# Nanobody variants against Moorella ThiS

The starting design is a nanobody (VHH) that sits with its three CDR loops against strands and neighboring loops of its target, the sulfur carrier protein ThiS from Moorella.

Target sequence: MSKTRRVGDKLMIEVWVNGKQLQVDRGTTVTGLLAREGLLTPIATVAVNDKLLPRQDWDYRLREGDRVEVISLMEGG

Starting design: EVKLVESGGGLVQPGGSLRLSCAASGRTDGIFLMGWYRQTPGKQRDLVAGIFIDGAKLYGDSVKGRFTISRDNTKNTVYLQMNSLKPEDTAVYYCAARVIDREAGRLPRYWGQGTQVTVSS

The two are predicted to dock like this:
Amino acid sequence: MSKTRRVGDKLMIEVWVNGKQLQVDRGTTVTGLLAREGLLTPIATVAVNDKLLPRQDWDYRLREGDRVEVISLMEGG
Amino acid sequence: EVKLVESGGGLVQPGGSLRLSCAASGRTDGIFLMGWYRQTPGKQRDLVAGIFIDGAKLYGDSVKGRFTISRDNTKNTVYLQMNSLKPEDTAVYYCAARVIDREAGRLPRYWGQGTQVTVSS
């Protein structure tokens, strides 16, 4: 066994949100990410790694390198 | 299905400008991202610019400061203003759109047919 990296010691992970890289605390959920970024709205649609994530599953914990799309179909658009 | 039609390509001298247009038709109500990629023979398509439905923009590193993406506020049409063109900008430019497909639970991408941009004296 030559692997020495301890995954559990990393305090932050890197994720992509709408094409921009962000650092978040290990254990951050989709709900937590949206709240932090001001994206937690009734009309938000979320996908992780190109797969739509229903609102009841927003307790999903983000992983290193996850690609998150947060989409609001705005009335003013 | 979404259909994308590009226009505005052509031949231009170095230092010149071109404006590309891309019109989306069909089932456009789920489009959340539109933009442009470019491809030279034997290489993969590279991101040039994108614009999200909320107005946020992305640019490839090699075009920042020279290219501007914009959108018609009443239609599914995007524009790419290309200024200070260089020979290395020569490529086929493809419009692309990403769509929310709620039935499949996916975010499919659609492509136009491409328009040639040639920068040469």

All structures here are models, and their effects on binding are estimates untested by experiment. Residues are numbered sequentially along each chain, not by an antibody scheme.

CDR3 supplies most of the contacts. Its R98 forms a salt bridge with target D50, R102 hydrogen-bonds to target T45, and G105 makes a backbone-to-backbone hydrogen bond with target L52. In the same loop, I100 rests against target L52 and I71, and L107 against target A47 and E69. F32 in CDR1 touches target I71, and F52 in CDR2 lies against target N18. This design is the current lead at the outset, and each trial edits whichever binder leads at that point.

## Trial 1: R98→H

The predicted change in binding for R98→H is essentially none. The salt bridge with target D50 gives way to histidine packing against target I71, and the nanobody takes a different pose. The new arrangement may make up for the lost charge pair. The current lead keeps R98.

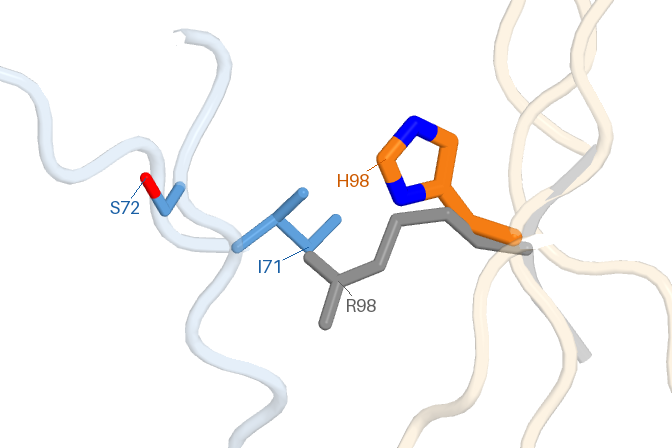
R98→H near target I71 and S72, with the old binder laid onto the new pose, the old side chain gray, the new one orange and target residues blue. Here and below, any dashes link polar atoms that lie close in one sampled model; the discussion ignores those that don't recur across predictions.

## Trial 2: L107→S

Weaker binding to the target is computed for L107→S. In CDR3, leucine covers the target strand residues A47 and E69, whereas the serine variant cannot be placed with confidence. A short, polar side chain probably leaves too much of that surface uncovered. L107 stays.

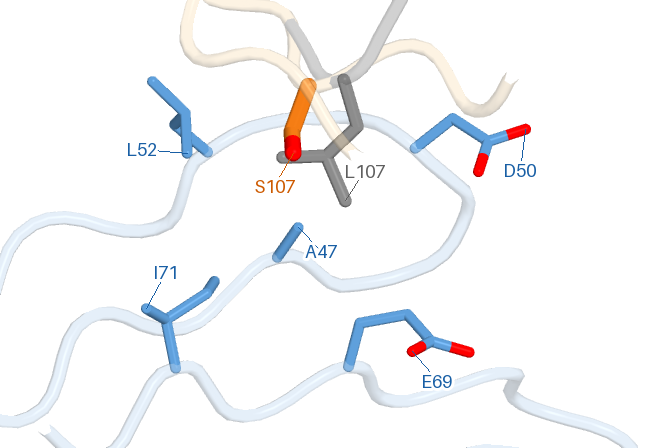
L107→S beside target A47, D50, L52, E69 and I71.

## Trial 3: F52→H

F52→H is predicted to be unfavorable for binding. The CDR2 phenylalanine leans on target N18, and no reliable pose emerges with histidine. The smaller, more polar ring may give up packing without reaching a hydrogen-bond partner in return. The edit is dropped.

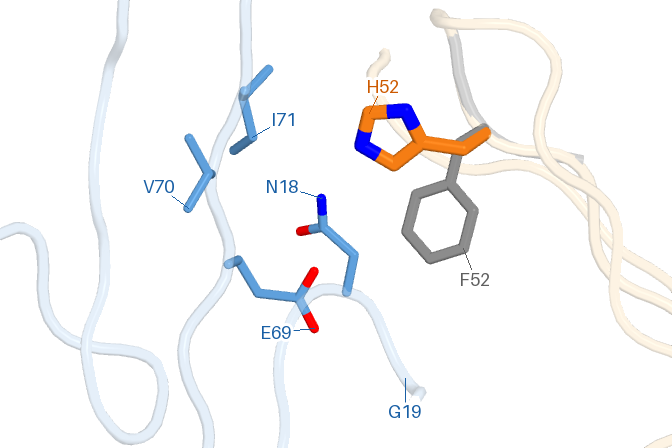
F52→H laid onto the earlier design's pose, near target N18, E69 and V70.

## Trial 4: G105→F

With G105→F in place, the target is expected to be engaged less well than by the current lead. Glycine pairs the CDR3 backbone with that of target L52, while the variant's placement is uncertain. Such a close approach may leave no room for a ring, or may need a backbone shape that glycine adopts most easily. G105 is kept.

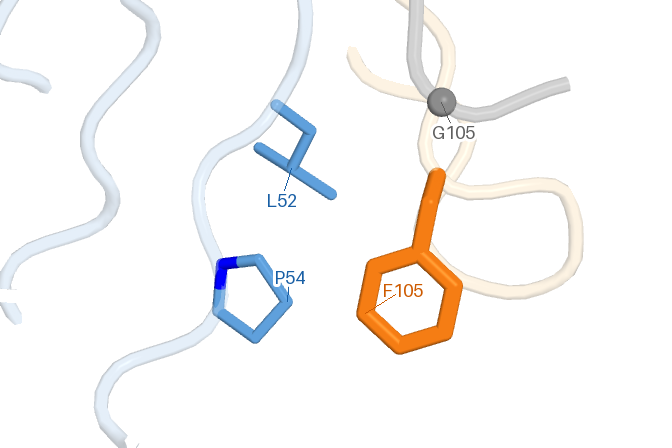
G105→F beside target L52 and P54.

## Trial 5: F32→W

The modeled change in binding for F32→W is a decrease. Phenylalanine gives CDR1 a hydrophobic contact with target I71, and the tryptophan variant has no well-defined pose. The larger indole may fit this space poorly, although it too is aromatic. F32 remains.

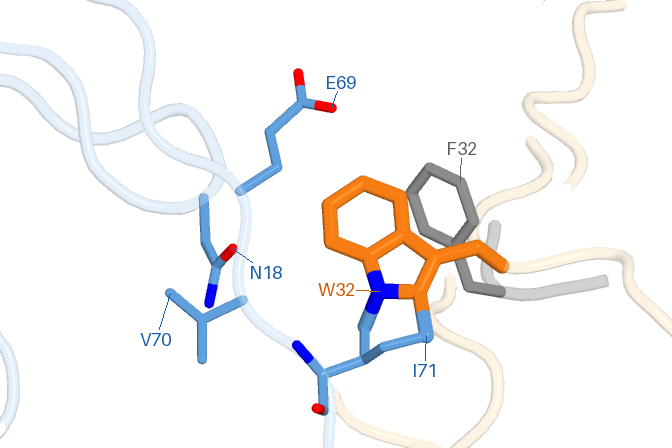
F32→W with target N18, E69, V70 and I71.

## Trial 6: R102→F

Tighter binding is computed for R102→F. This CDR3 position trades a hydrogen bond to target T45 for packing against target L52 and L73. Nearby, binder I100 gains contact with target L73, and binder L107 with target D50. The target's two leucines offer a nonpolar surface that plausibly suits a phenyl ring better than a charged group. The variant becomes the current lead.

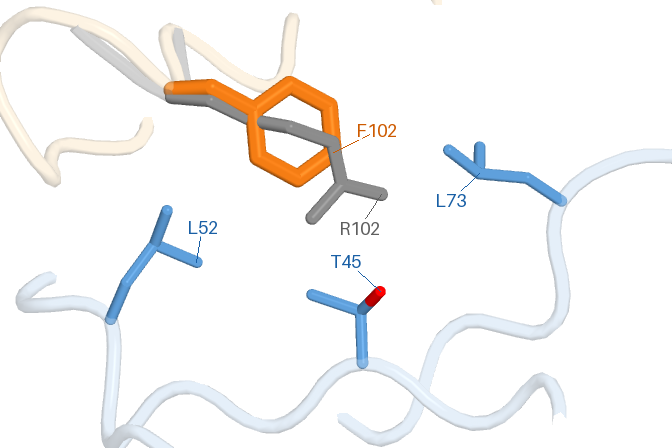
R102→F among target T45, L52 and L73.

## Trial 7: F52→T

F52→T is predicted to be strongly unfavorable. It removes the ring that rests on target N18, and the resulting complex cannot be modeled confidently. Threonine can form hydrogen bonds, but it is probably too short to reach the target from here. The current lead is unchanged.

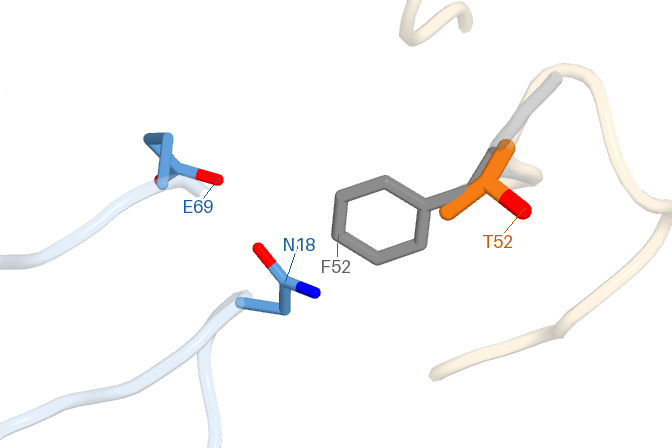
F52→T overlaid on the earlier design's pose, with target N18 and E69.

## Trial 8: I100→V

With I100→V in place, the target is predicted to be engaged better than by the current lead. Isoleucine touches target L52, I71 and L73, and valine keeps only L52 and I71, so the contacts do not explain the gain. A slightly smaller branched side chain may let CDR3 settle more comfortably. V100 is carried forward with F102.

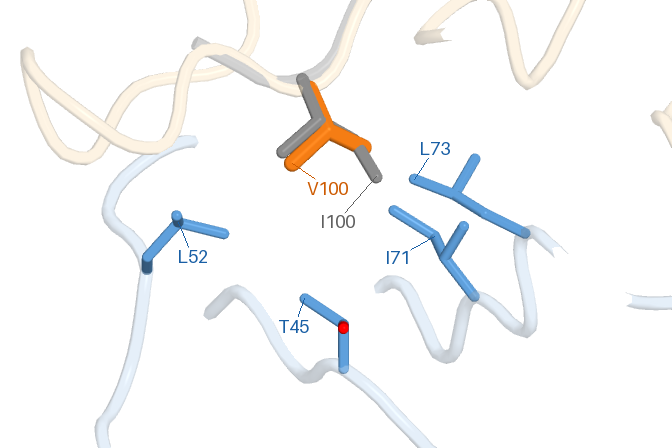
I100→V among target T45, L52, I71 and L73.

## Trial 9: L107→Q

The expected change in binding for L107→Q is a large decrease. In the current lead, leucine lies against target A47, D50 and E69, and its backbone hydrogen-bonds to that of D50. Glutamine yields no trustworthy pose. Since it is close to leucine in size, the result suggests that nonpolar character matters here. L107 is retained.

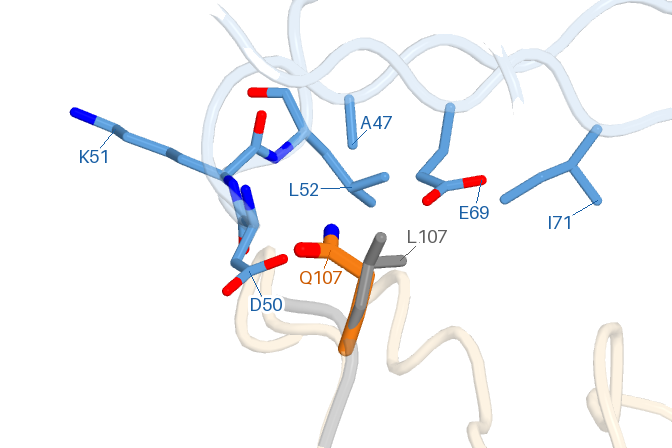
L107→Q laid onto the earlier design's pose, near target A47, D50, E69 and I71.

## Trial 10: F52→R

For F52→R, computed binding is tighter. Arginine preserves the packing against target N18 and adds a hydrogen bond to it, another to the backbone of target V70, and a salt bridge with target E69. Its long stem appears to stand in for the ring while bringing a positive, hydrogen-donating tip to a group of acceptors. R52 joins V100 and F102 in the current lead.

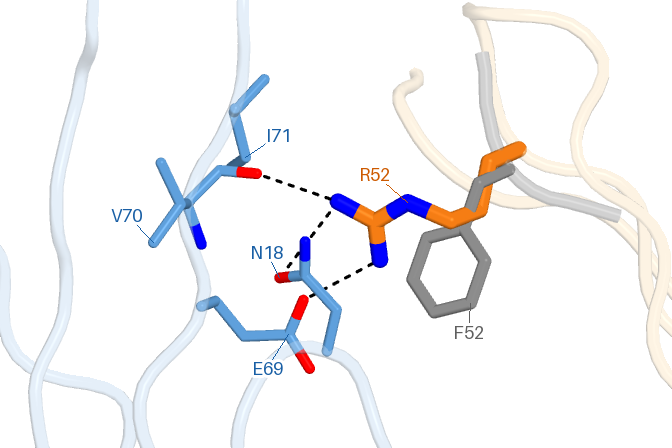
F52→R with target N18, E69, V70 and I71.

## Trial 11: R52→G

R52→G is modeled as highly unfavorable. Glycine has no side chain to replace arginine's bonds to target N18, E69 and V70, and the variant finds no convincing placement. Losing that network is the likely cause, perhaps compounded by a more flexible CDR2. R52 stays.

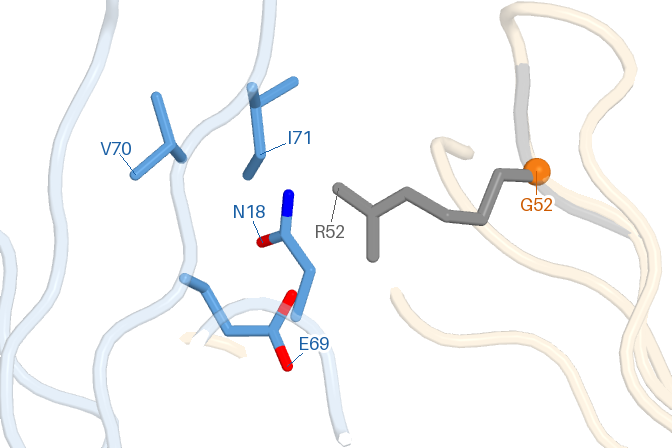
R52→G overlaid on the earlier design's pose, with target N18, E69, V70 and I71.

## Trial 12: V100→F

With V100→F in place, predicted engagement of the target is far worse than with the current lead. Valine nestles against target L52 and I71, whereas phenylalanine leaves the pose unresolved. Together with the preference for valine over isoleucine, this suggests a hydrophobic site with limited room. V100 is kept.

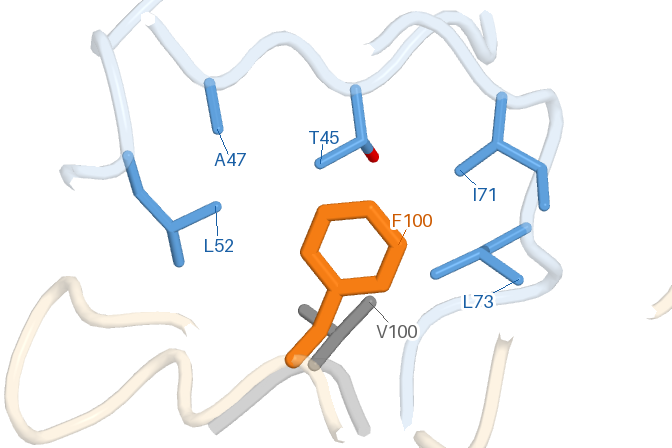
V100→F among target T45, A47, L52, I71 and L73.

## Trial 13: L107→F

The predicted change in binding for L107→F is a steep decrease. Leucine here contacts target A47, D50, E69 and I71 and keeps its backbone bond to D50, while the variant gives no dependable model of the complex. Hydrophobicity alone seems insufficient, as a broad, flat ring may not fit where a branched chain does. The edit is set aside.

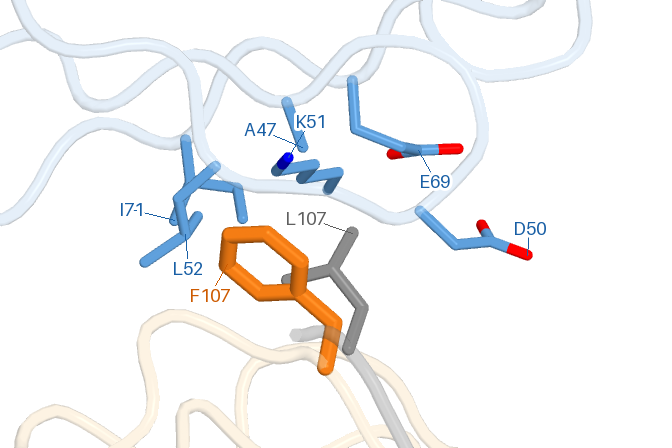
L107→F laid onto the earlier design's pose, near target A47, D50, E69 and I71.

## Trial 14: G30→N and L58→Q

Tighter binding is computed for G30→N and L58→Q together. In CDR1, glycine has no steady contact with the target, while asparagine reaches target L73. Binder position 58, in CDR2, makes no consistent contact before or after. Elsewhere, binder F102 loses a contact it has by now with target T45, and binder L107 loses its backbone bond to target D50. Extra coverage of target L73 may help, but neither edit is tested alone, so neither can take the credit. Both enter the current lead.

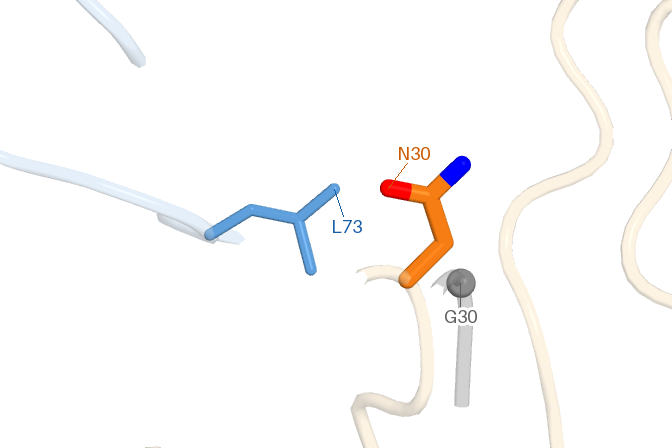
G30→N beside target L73.

## Trial 15: G105→R

G105→R is expected to be very unfavorable. The glycine backbone bonds to that of target L52, and with arginine the binder's position becomes uncertain. Aromatic and charged replacements both fare poorly, which points to a limit on space or backbone geometry. G105 remains.

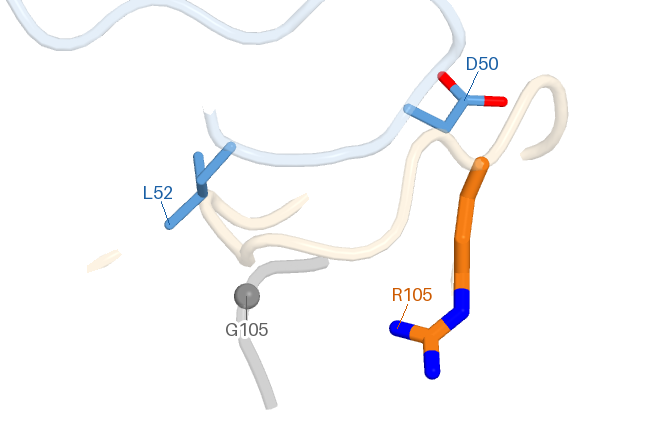
G105→R overlaid on the earlier design's pose, with target D50 and L52.

## Trial 16: F32→L

With F32→L in place, the target is predicted to be engaged much less well than by the current lead. The phenyl ring sits against target I71, and the leucine variant cannot be reliably positioned. Given that tryptophan also falls short, the site seems to suit phenylalanine's particular size and shape. F32 is retained.

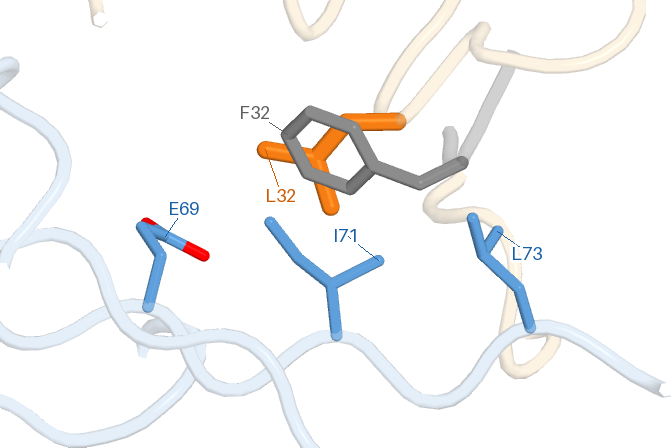
F32→L near target E69, I71 and L73.

## Trial 17: R106→G

The computed change in binding for R106→G is a large decrease. This CDR3 arginine lies against target K51, which puts two positive charges close together. Glycine might seem a relief, yet it yields no clear pose. The packing may outweigh the repulsion, or a second glycine next to binder G105 may loosen the loop too much. R106 stays.

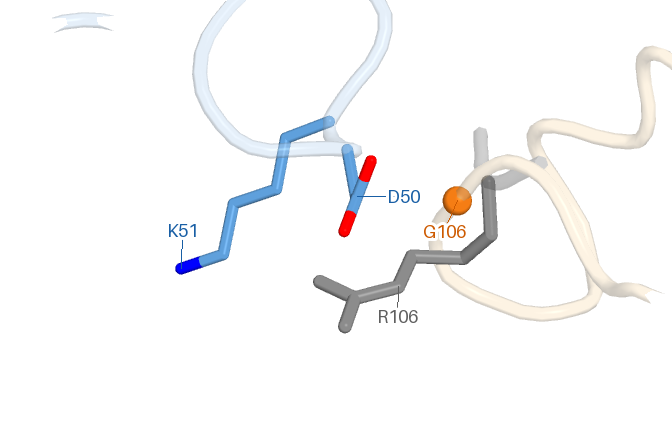
R106→G laid onto the earlier design's pose, with target D50 and K51.

## The design with G30→N, F52→R, L58→Q, I100→V and R102→F

The best design of the series is the lead from trial 14. It is predicted to bind far better than the starting design, and its interface is modeled with confidence.

Final design: EVKLVESGGGLVQPGGSLRLSCAASGRTDNIFLMGWYRQTPGKQRDLVAGIRIDGAKQYGDSVKGRFTISRDNTKNTVYLQMNSLKPEDTAVYYCAARVVDFEAGRLPRYWGQGTQVTVSS

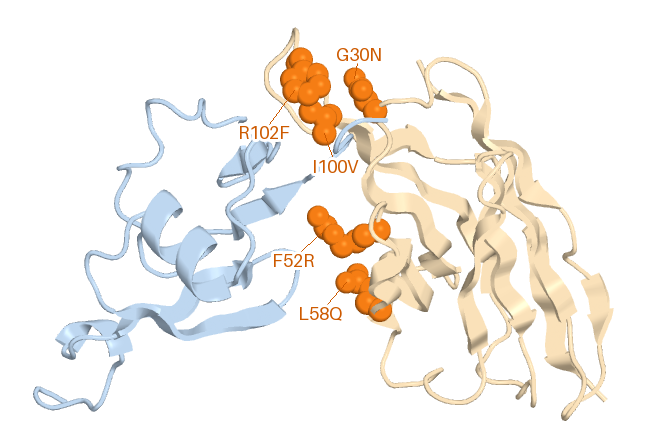
The whole final complex, with the target pale blue, the binder pale orange and side chains that differ from the start as orange spheres.

## What ThiS wants from a binder

The predictions favor close-fitting coverage of the hydrophobic patch formed by target L52, I71 and L73. In the final model, binder V100 touches all three, F102 covers the two leucines, and F32 meets the isoleucine. Binder N30 and I53 also border target L73, although N30 is tested only together with Q58, and I53 is never varied. Binder position 107 favors leucine's branched, nonpolar chain against target A47, E69 and I71.

At the polar site formed by target N18, E69 and the V70 backbone, the predictions favor a long, positive hydrogen-bond donor, supplied by binder R52. In CDR3 they favor glycine at 105 for backbone pairing with target L52, and arginine over glycine at 106 despite the nearby target K51. Binder R98 pairs with target D50, though histidine does about as well in a different pose.

The models argue against extra bulk at binder positions 100 and 105, short side chains or histidine at 52, polar or aromatic replacements at 107, and tryptophan or leucine in place of the phenylalanine at 32.